Mutating a helical minibinder against a DUF6036 protein

An arginine on a strand of the target, a DUF6036 domain-containing protein from Acidobacteriota, offers a binder three kinds of contact: a charged tip, a long hydrocarbon stem and a backbone open to hydrogen bonding. It lies within the site covered by the starting design, a helical minibinder of 83 residues. All structures here are computed models, and the binding outcomes are predicted from them rather than measured.

Target sequence: MIDIVEELKVLLSQLDERQIDYALCGGLALAIYDRARATADIDLLILAESLPEVIEIAKSSGYTIRGLDMSFSNGVIEIRRVSKIDQKTRIVLSLDMLLVTPQIQEIWDSRVQADWEGGKLSVVSRQGLIALKMLSGRPQDLADISALAEDIDDAAH

Starting binder sequence: MTKEEKIKKLKENHESLKEHFRFMHELDKEDRQLYVNSLSPEEKEKEQKILDLVNKMDDKDLKEFMKKLDKELEKQIEEVLKQ

That arginine is R66. From the binder's first helix, E19 forms a salt bridge with it, F23 rests against it and H20 hydrogen-bonds to its backbone, while S16 bonds to the target's D69. The following loop and the second helix cover a mostly hydrophobic patch formed by the target's I65, S83, I85 and V92, with R90 alongside. The third helix meets the target's L68 and R81. Each trial mutates the current lead, the best design so far, and is compared with it.

Trial 1 makes S16G in the first helix, and predicted binding is far weaker. The serine had hydrogen-bonded to the target's loop residue D69. Glycine has no hydroxyl to offer and also tends to loosen helices. Either effect could matter, but the variant cannot be placed reliably on the target, so both remain inferences. S16 stays.

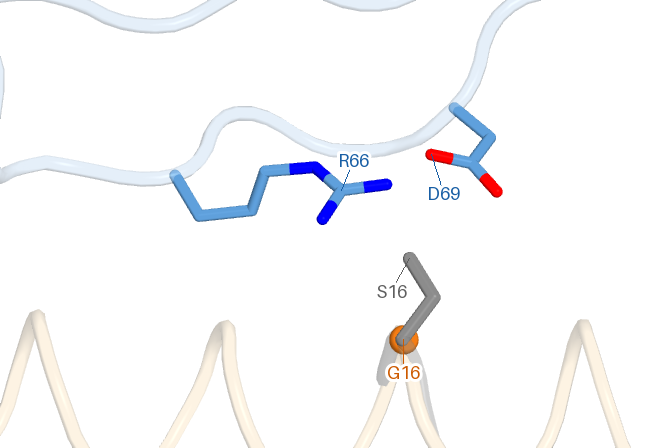
S16G is laid onto the earlier design's pose near target R66 and D69, with the old side chain in gray, the new residue in orange and target residues in blue. Here and below, any dashes link polar atoms that lie close in one sampled model; the description keeps to bonds found in a majority of the models.

In trial 2, E47S in the third helix weakens predicted binding. The glutamate lay against the target's L68, whereas serine makes no lasting contact, and the binder's H20 also loses touch with target G67. A charged residue can pack through the carbons of its stem, and serine is probably too short to do that here. The mutation is dropped.

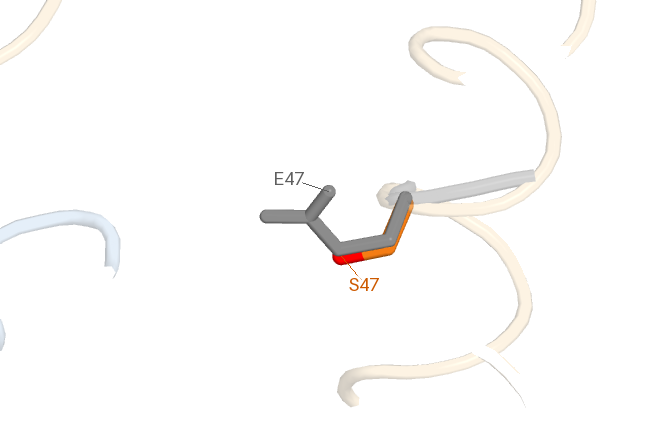
E47S is shown with the old binder laid onto the new pose and no target residue close enough to draw.

Trial 3 combines F23M/K46P/E47K, giving weaker predicted binding. Methionine only grazes the target's T64, I65 and R66, where phenylalanine had rested on R66. Position 46 leaves target L68 and brushes L142 and S146, while K47 keeps the L68 contact. The binder shifts, so that its K49, L53 and F65 meet the target's E150, D153 and I152, respectively. Proline may distort the third helix, though its effect cannot be separated from the others. Despite the new contacts, the starting design remains the current lead.

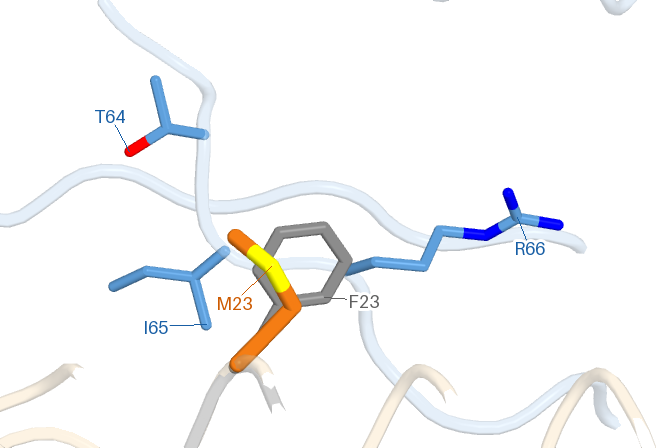
F23M is shown beside target T64, I65 and R66, with the old binder laid onto the new pose.

Trial 4 combines F23S/D28P/L34F, and predicted binding is far stronger. In the first helix, S23 gives up the ring's packing on target R66 for a hydrogen bond to its backbone and a contact with I65. The binder's S16 gains a hydrogen bond to R66 as well. P28, in the loop, has no persistent target contact, like the aspartate before it. In the second helix, F34 leans on target R90, where leucine had touched both R90 and I85. A small polar residue at 23 plausibly suits the exposed strand backbone, and proline might stiffen the loop, but no mutation is tested alone. All three are carried forward in the current lead.

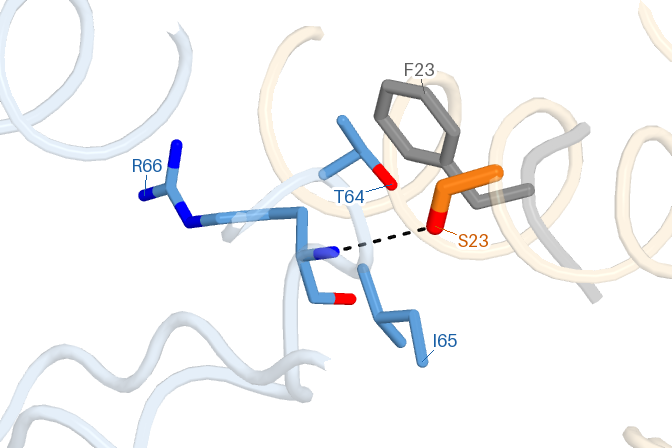
F23S is shown beside target T64, I65 and R66.

With S38I in trial 5, predicted binding becomes weaker. This second-helix position touches the target's V92 both before and after, so the contacts do not explain the loss. Isoleucine looks like a natural partner for valine, but its branched bulk may fit the space poorly. Serine is retained.

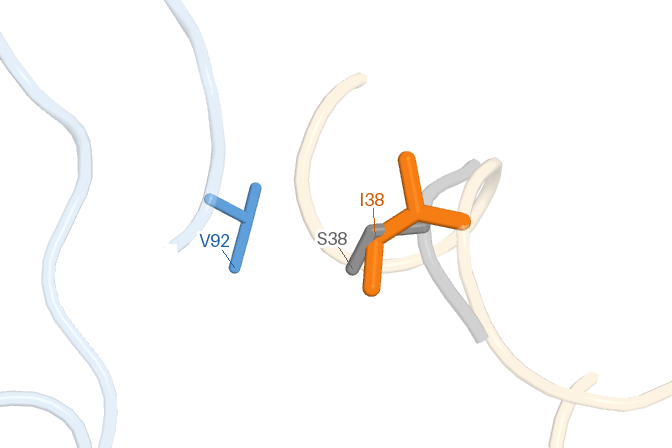
S38I is shown next to target V92.

Trial 6 introduces E19Q/E30Q/K46V and leaves predicted binding about the same. Q19 still lies along target R66 and adds a hydrogen bond to it. Q30 loses a faint contact with target R90, and V46 trades target L68 for L142 and S146. Elsewhere, the binder's K9 gains salt bridges with target E78 and D141, its S16 exchanges the bond to R66 for one to the D69 backbone, and its E47 leaves L68. These gains and losses may cancel, and the mutations are not adopted.

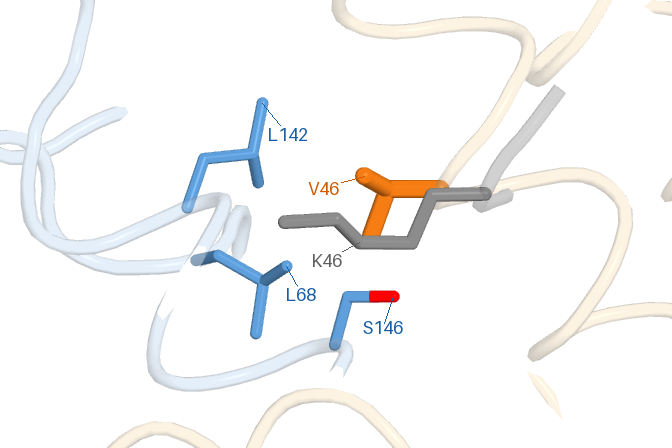
K46V is shown with target L68, L142 and S146, with the old binder laid onto the new pose.

Trial 7 tests L27F/E30Q/D31A, and predicted binding weakens sharply. In the current lead, the loop residue L27 sits on target I65, E30 skims R90, and D31 both touches I85 and forms a salt bridge with R90. The variant yields no dependable complex. Alanine cannot keep the salt bridge, and phenylalanine may crowd the loop against the target. E30Q seems a less likely cause, having been tolerated in trial 6. The set is discarded.

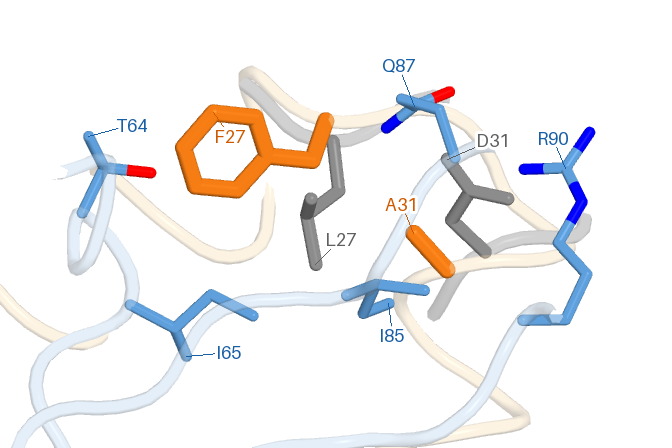
D31A and L27F are laid onto the earlier design's pose near target T64, I65, I85, Q87 and R90.

Trial 8 makes K11R, with no appreciable change in predicted binding. Neither side chain holds a contact with the target from this spot on the first helix, and both are positively charged, which probably explains the indifference. The current lead keeps K11.

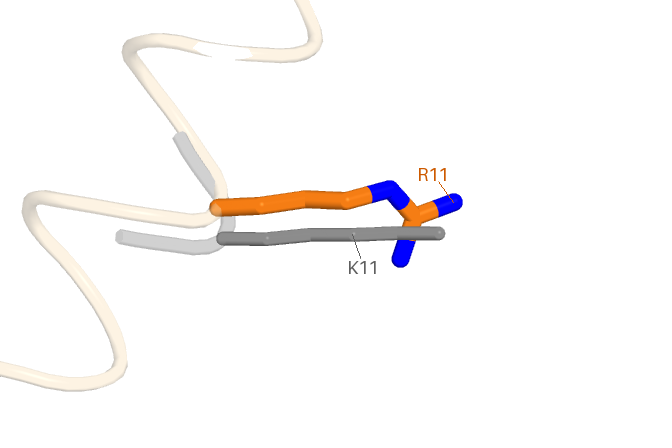
K11R is shown with no target residue near enough to draw.

In trial 9, S16E/L27F/E43D makes predicted binding much weaker. S16 had hydrogen-bonded to target R66 and D69. Glutamate instead presses on L68 and D69 and bonds to the D69 backbone, bringing two negative charges close together. F27 reaches target I85 in addition to I65, while D43, one carbon shorter than glutamate, loses the salt bridge with target R81. The binder moves, taking its D31 off I85 and its K46 and E47 off L68. Repulsion, added bulk and lost reach could each contribute, and none of the mutations is kept.

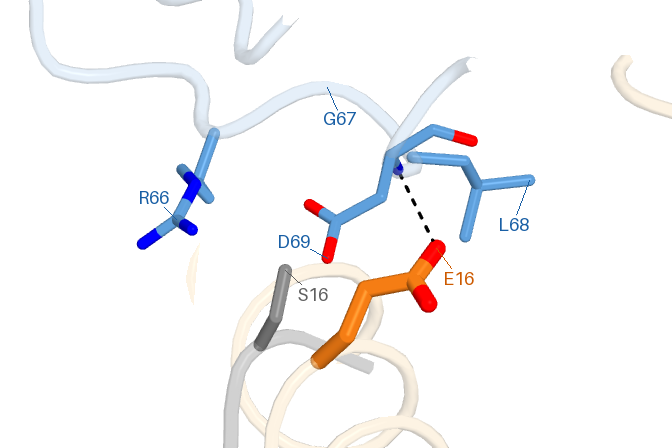
S16E is shown beside target R66, G67, L68 and D69.

Trial 10 makes D31N, and predicted binding holds roughly level. Asparagine keeps the contact with target I85 but loses the salt bridge with R90, and the binder's L27 now touches I85 too. The charge at 31 therefore appears dispensable when a similar shape remains, so the missing salt bridge alone is unlikely to explain trial 7. The current lead retains D31.

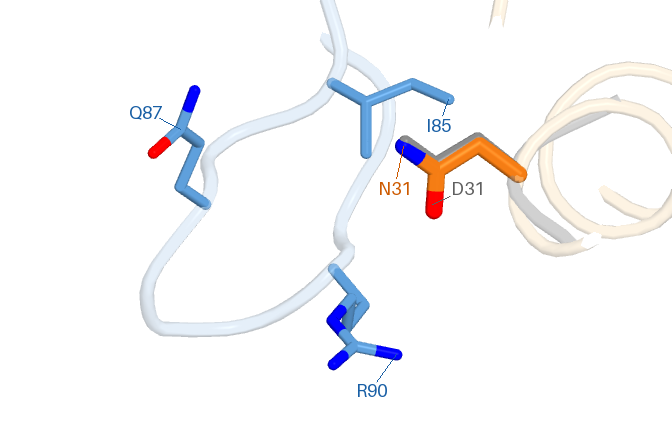
D31N is shown with target I85, Q87 and R90.

Trial 11 brings together H20I/D31F/S38W, for which predicted binding is far weaker. H20 had bonded to the target's R66 backbone and lain against G67 and L68, D31 had met I85 and R90, and S38 had touched V92. No trustworthy arrangement emerges to show what replaces these contacts. Two large aromatic side chains on the second helix may overfill the interface, which would agree with the result for S38I, though the change at 20 could also matter. The variant is set aside.

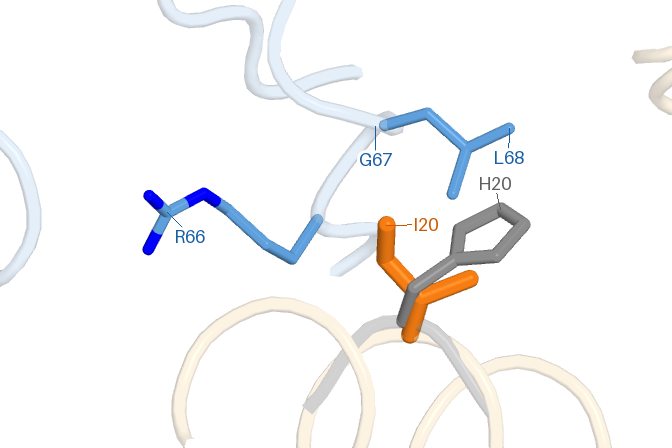
H20I is laid onto the earlier design's pose beside target R66, G67 and L68.

Trial 12 applies H20L/S23W/L27F and produces much weaker predicted binding. In the current lead, H20 and S23 both hydrogen-bond to the target's R66 backbone, and S23 and L27 both touch I65. The variant's position on the target is too uncertain to read. Leucine has no polar side-chain group, and tryptophan is probably too large for the space serine occupies. L27F has now appeared in three heavy losses, although always with other mutations. The current lead is unchanged.

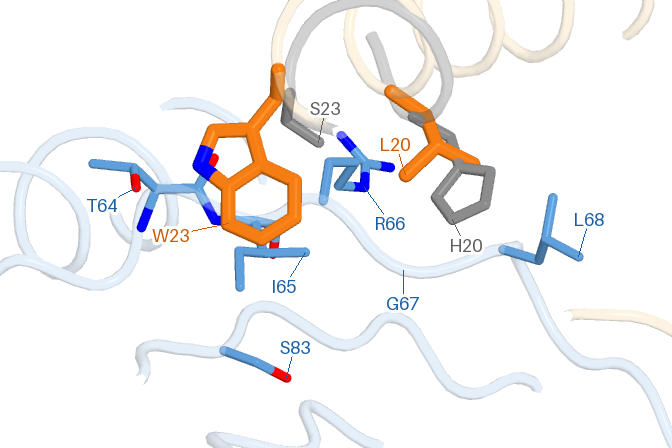
S23W and H20L are laid onto the earlier design's pose near target T64, I65, R66, G67, L68 and S83.

For H20L/Y35F/E43Q in trial 13, predicted binding is essentially unchanged. L20 loses the bond to the target's R66 backbone but still covers G67 and L68. F35 keeps target I65 and S83 and adds V92, while Q43 exchanges the R81 salt bridge for contact with target M70. The binder's F34 also gains I85 and V92, and its E47 bonds to the L68 backbone. The added contacts may offset the lost polar ones. Since H20L is tolerated here, suspicion for trial 12 moves toward S23W and L27F. These mutations are not carried forward.

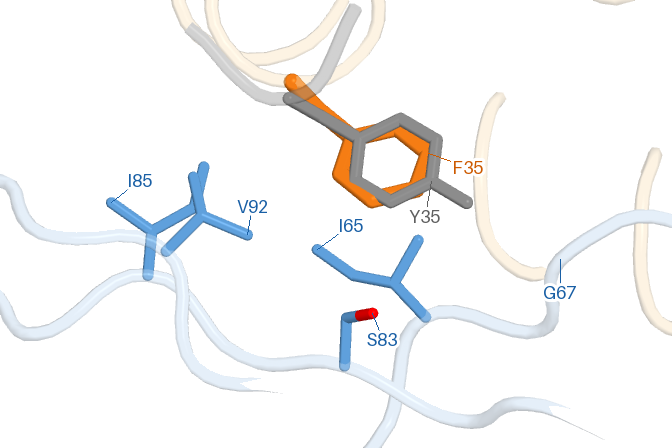
Y35F is shown among target I65, G67, S83, I85 and V92.

Trial 14 tries E47Q, and predicted binding stays much as it was. Glutamine rests on target L68 just as glutamate does. Taken with the loss for serine in trial 2, this suggests that length matters more than negative charge at this position. E47 remains in the current lead.

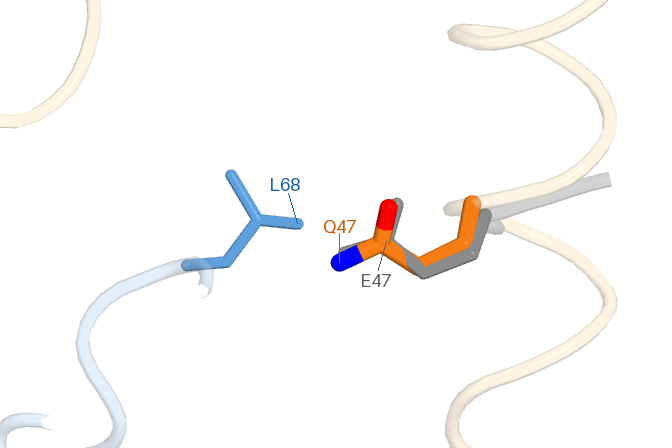
E47Q is shown next to target L68.

In trial 15, L17I/Y35P/I50V leaves predicted binding far weaker. Beforehand, L17 only brushed target L68, I50 lay against it, and Y35 covered I65 and S83. The variant has no reliable placement. Proline removes the aromatic ring and is likely to disrupt the second helix, making Y35P the most plausible cause, though the two milder mutations cannot be cleared. All three are dropped.

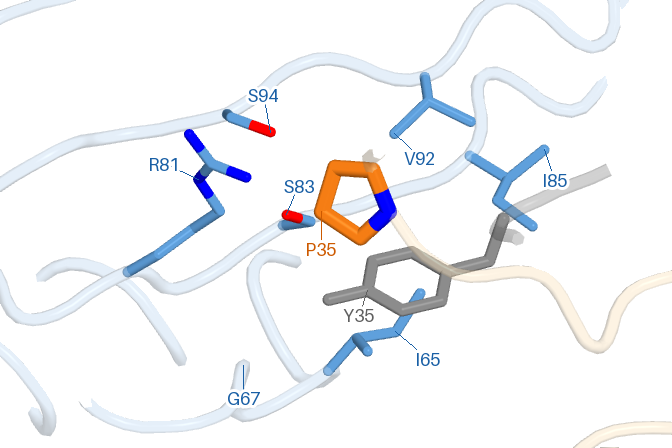
Y35P is laid onto the earlier design's pose near target residues including I65, S83, I85 and V92.

Trial 16 makes I50S in the third helix, and predicted binding is stronger. Serine gives up the isoleucine's contact with target L68, and the binder's K46 leaves L68 as well. On the second helix, however, F34 gains target I85 and V92, and Y35 gains V92. Removing bulk in one place may let the rings settle more fully onto the hydrophobic patch in another, so a mutation is worth examining across the whole interface. This variant becomes the current lead.

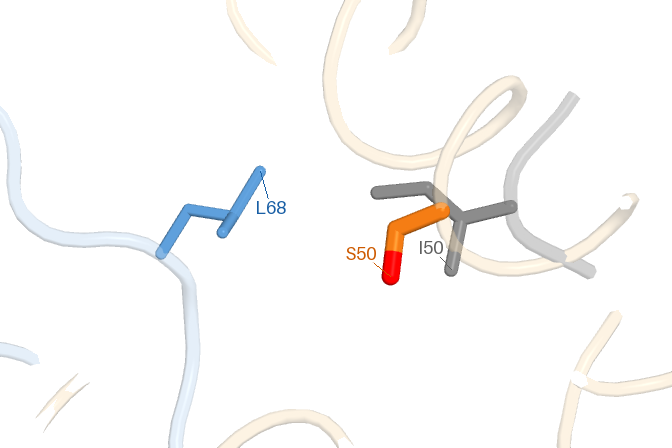
I50S is shown near target L68.

The best design overall is F23S/D28P/L34F/I50S. Its predicted binding is far stronger than that of the starting design, and its interface is modelled with confidence.

Final binder sequence: MTKEEKIKKLKENHESLKEHFRSMHELPKEDRQFYVNSLSPEEKEKEQKSLDLVNKMDDKDLKEFMKKLDKELEKQIEEVLKQ

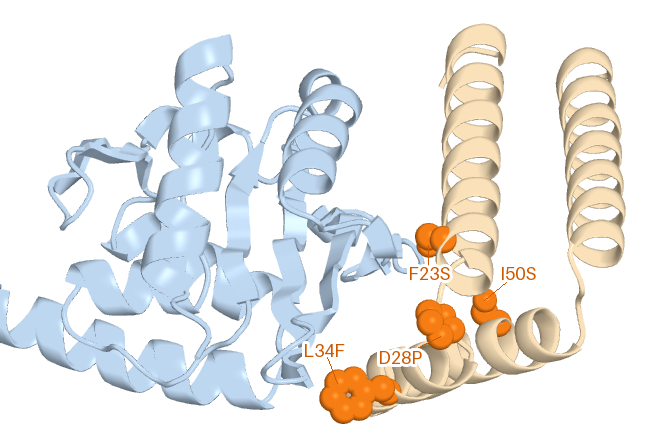
The whole final complex is shown with the target in pale blue, the binder in pale orange and the side chains of F23S/D28P/L34F/I50S as orange spheres.

Against this target, the predictions favor small hydrogen-bonding side chains facing the stretch from R66 to D69. The binder's S16 bonds to both residues, and its S23 joins H20 in bonding to the R66 backbone, although the benefit of S23 is seen only alongside P28 and F34. The binder's E19 lies along R66 and pairs with target K59. Glutamine at 19 and leucine at 20 are each tolerated in a combination that adds contacts elsewhere.

Over the target's I65, I85 and V92, the favored binder has leucine at 27, aromatic rings at 34 and 35, aspartate or asparagine at 31 and a small serine at 38. On the third helix, glutamate at 43 reaches target M70 and R81, glutamate or glutamine at 47 reaches L68, and serine is preferred to isoleucine at 50. Fit appears to count for more than any one salt bridge. Single mutations argue against glycine at 16, isoleucine at 38 and serine at 47. With less certainty, because they were tried only in combinations, the predictions also discourage a negative charge beside target D69, large aromatics at 23, 27, 31 or 38, and proline within the helices that meet the target.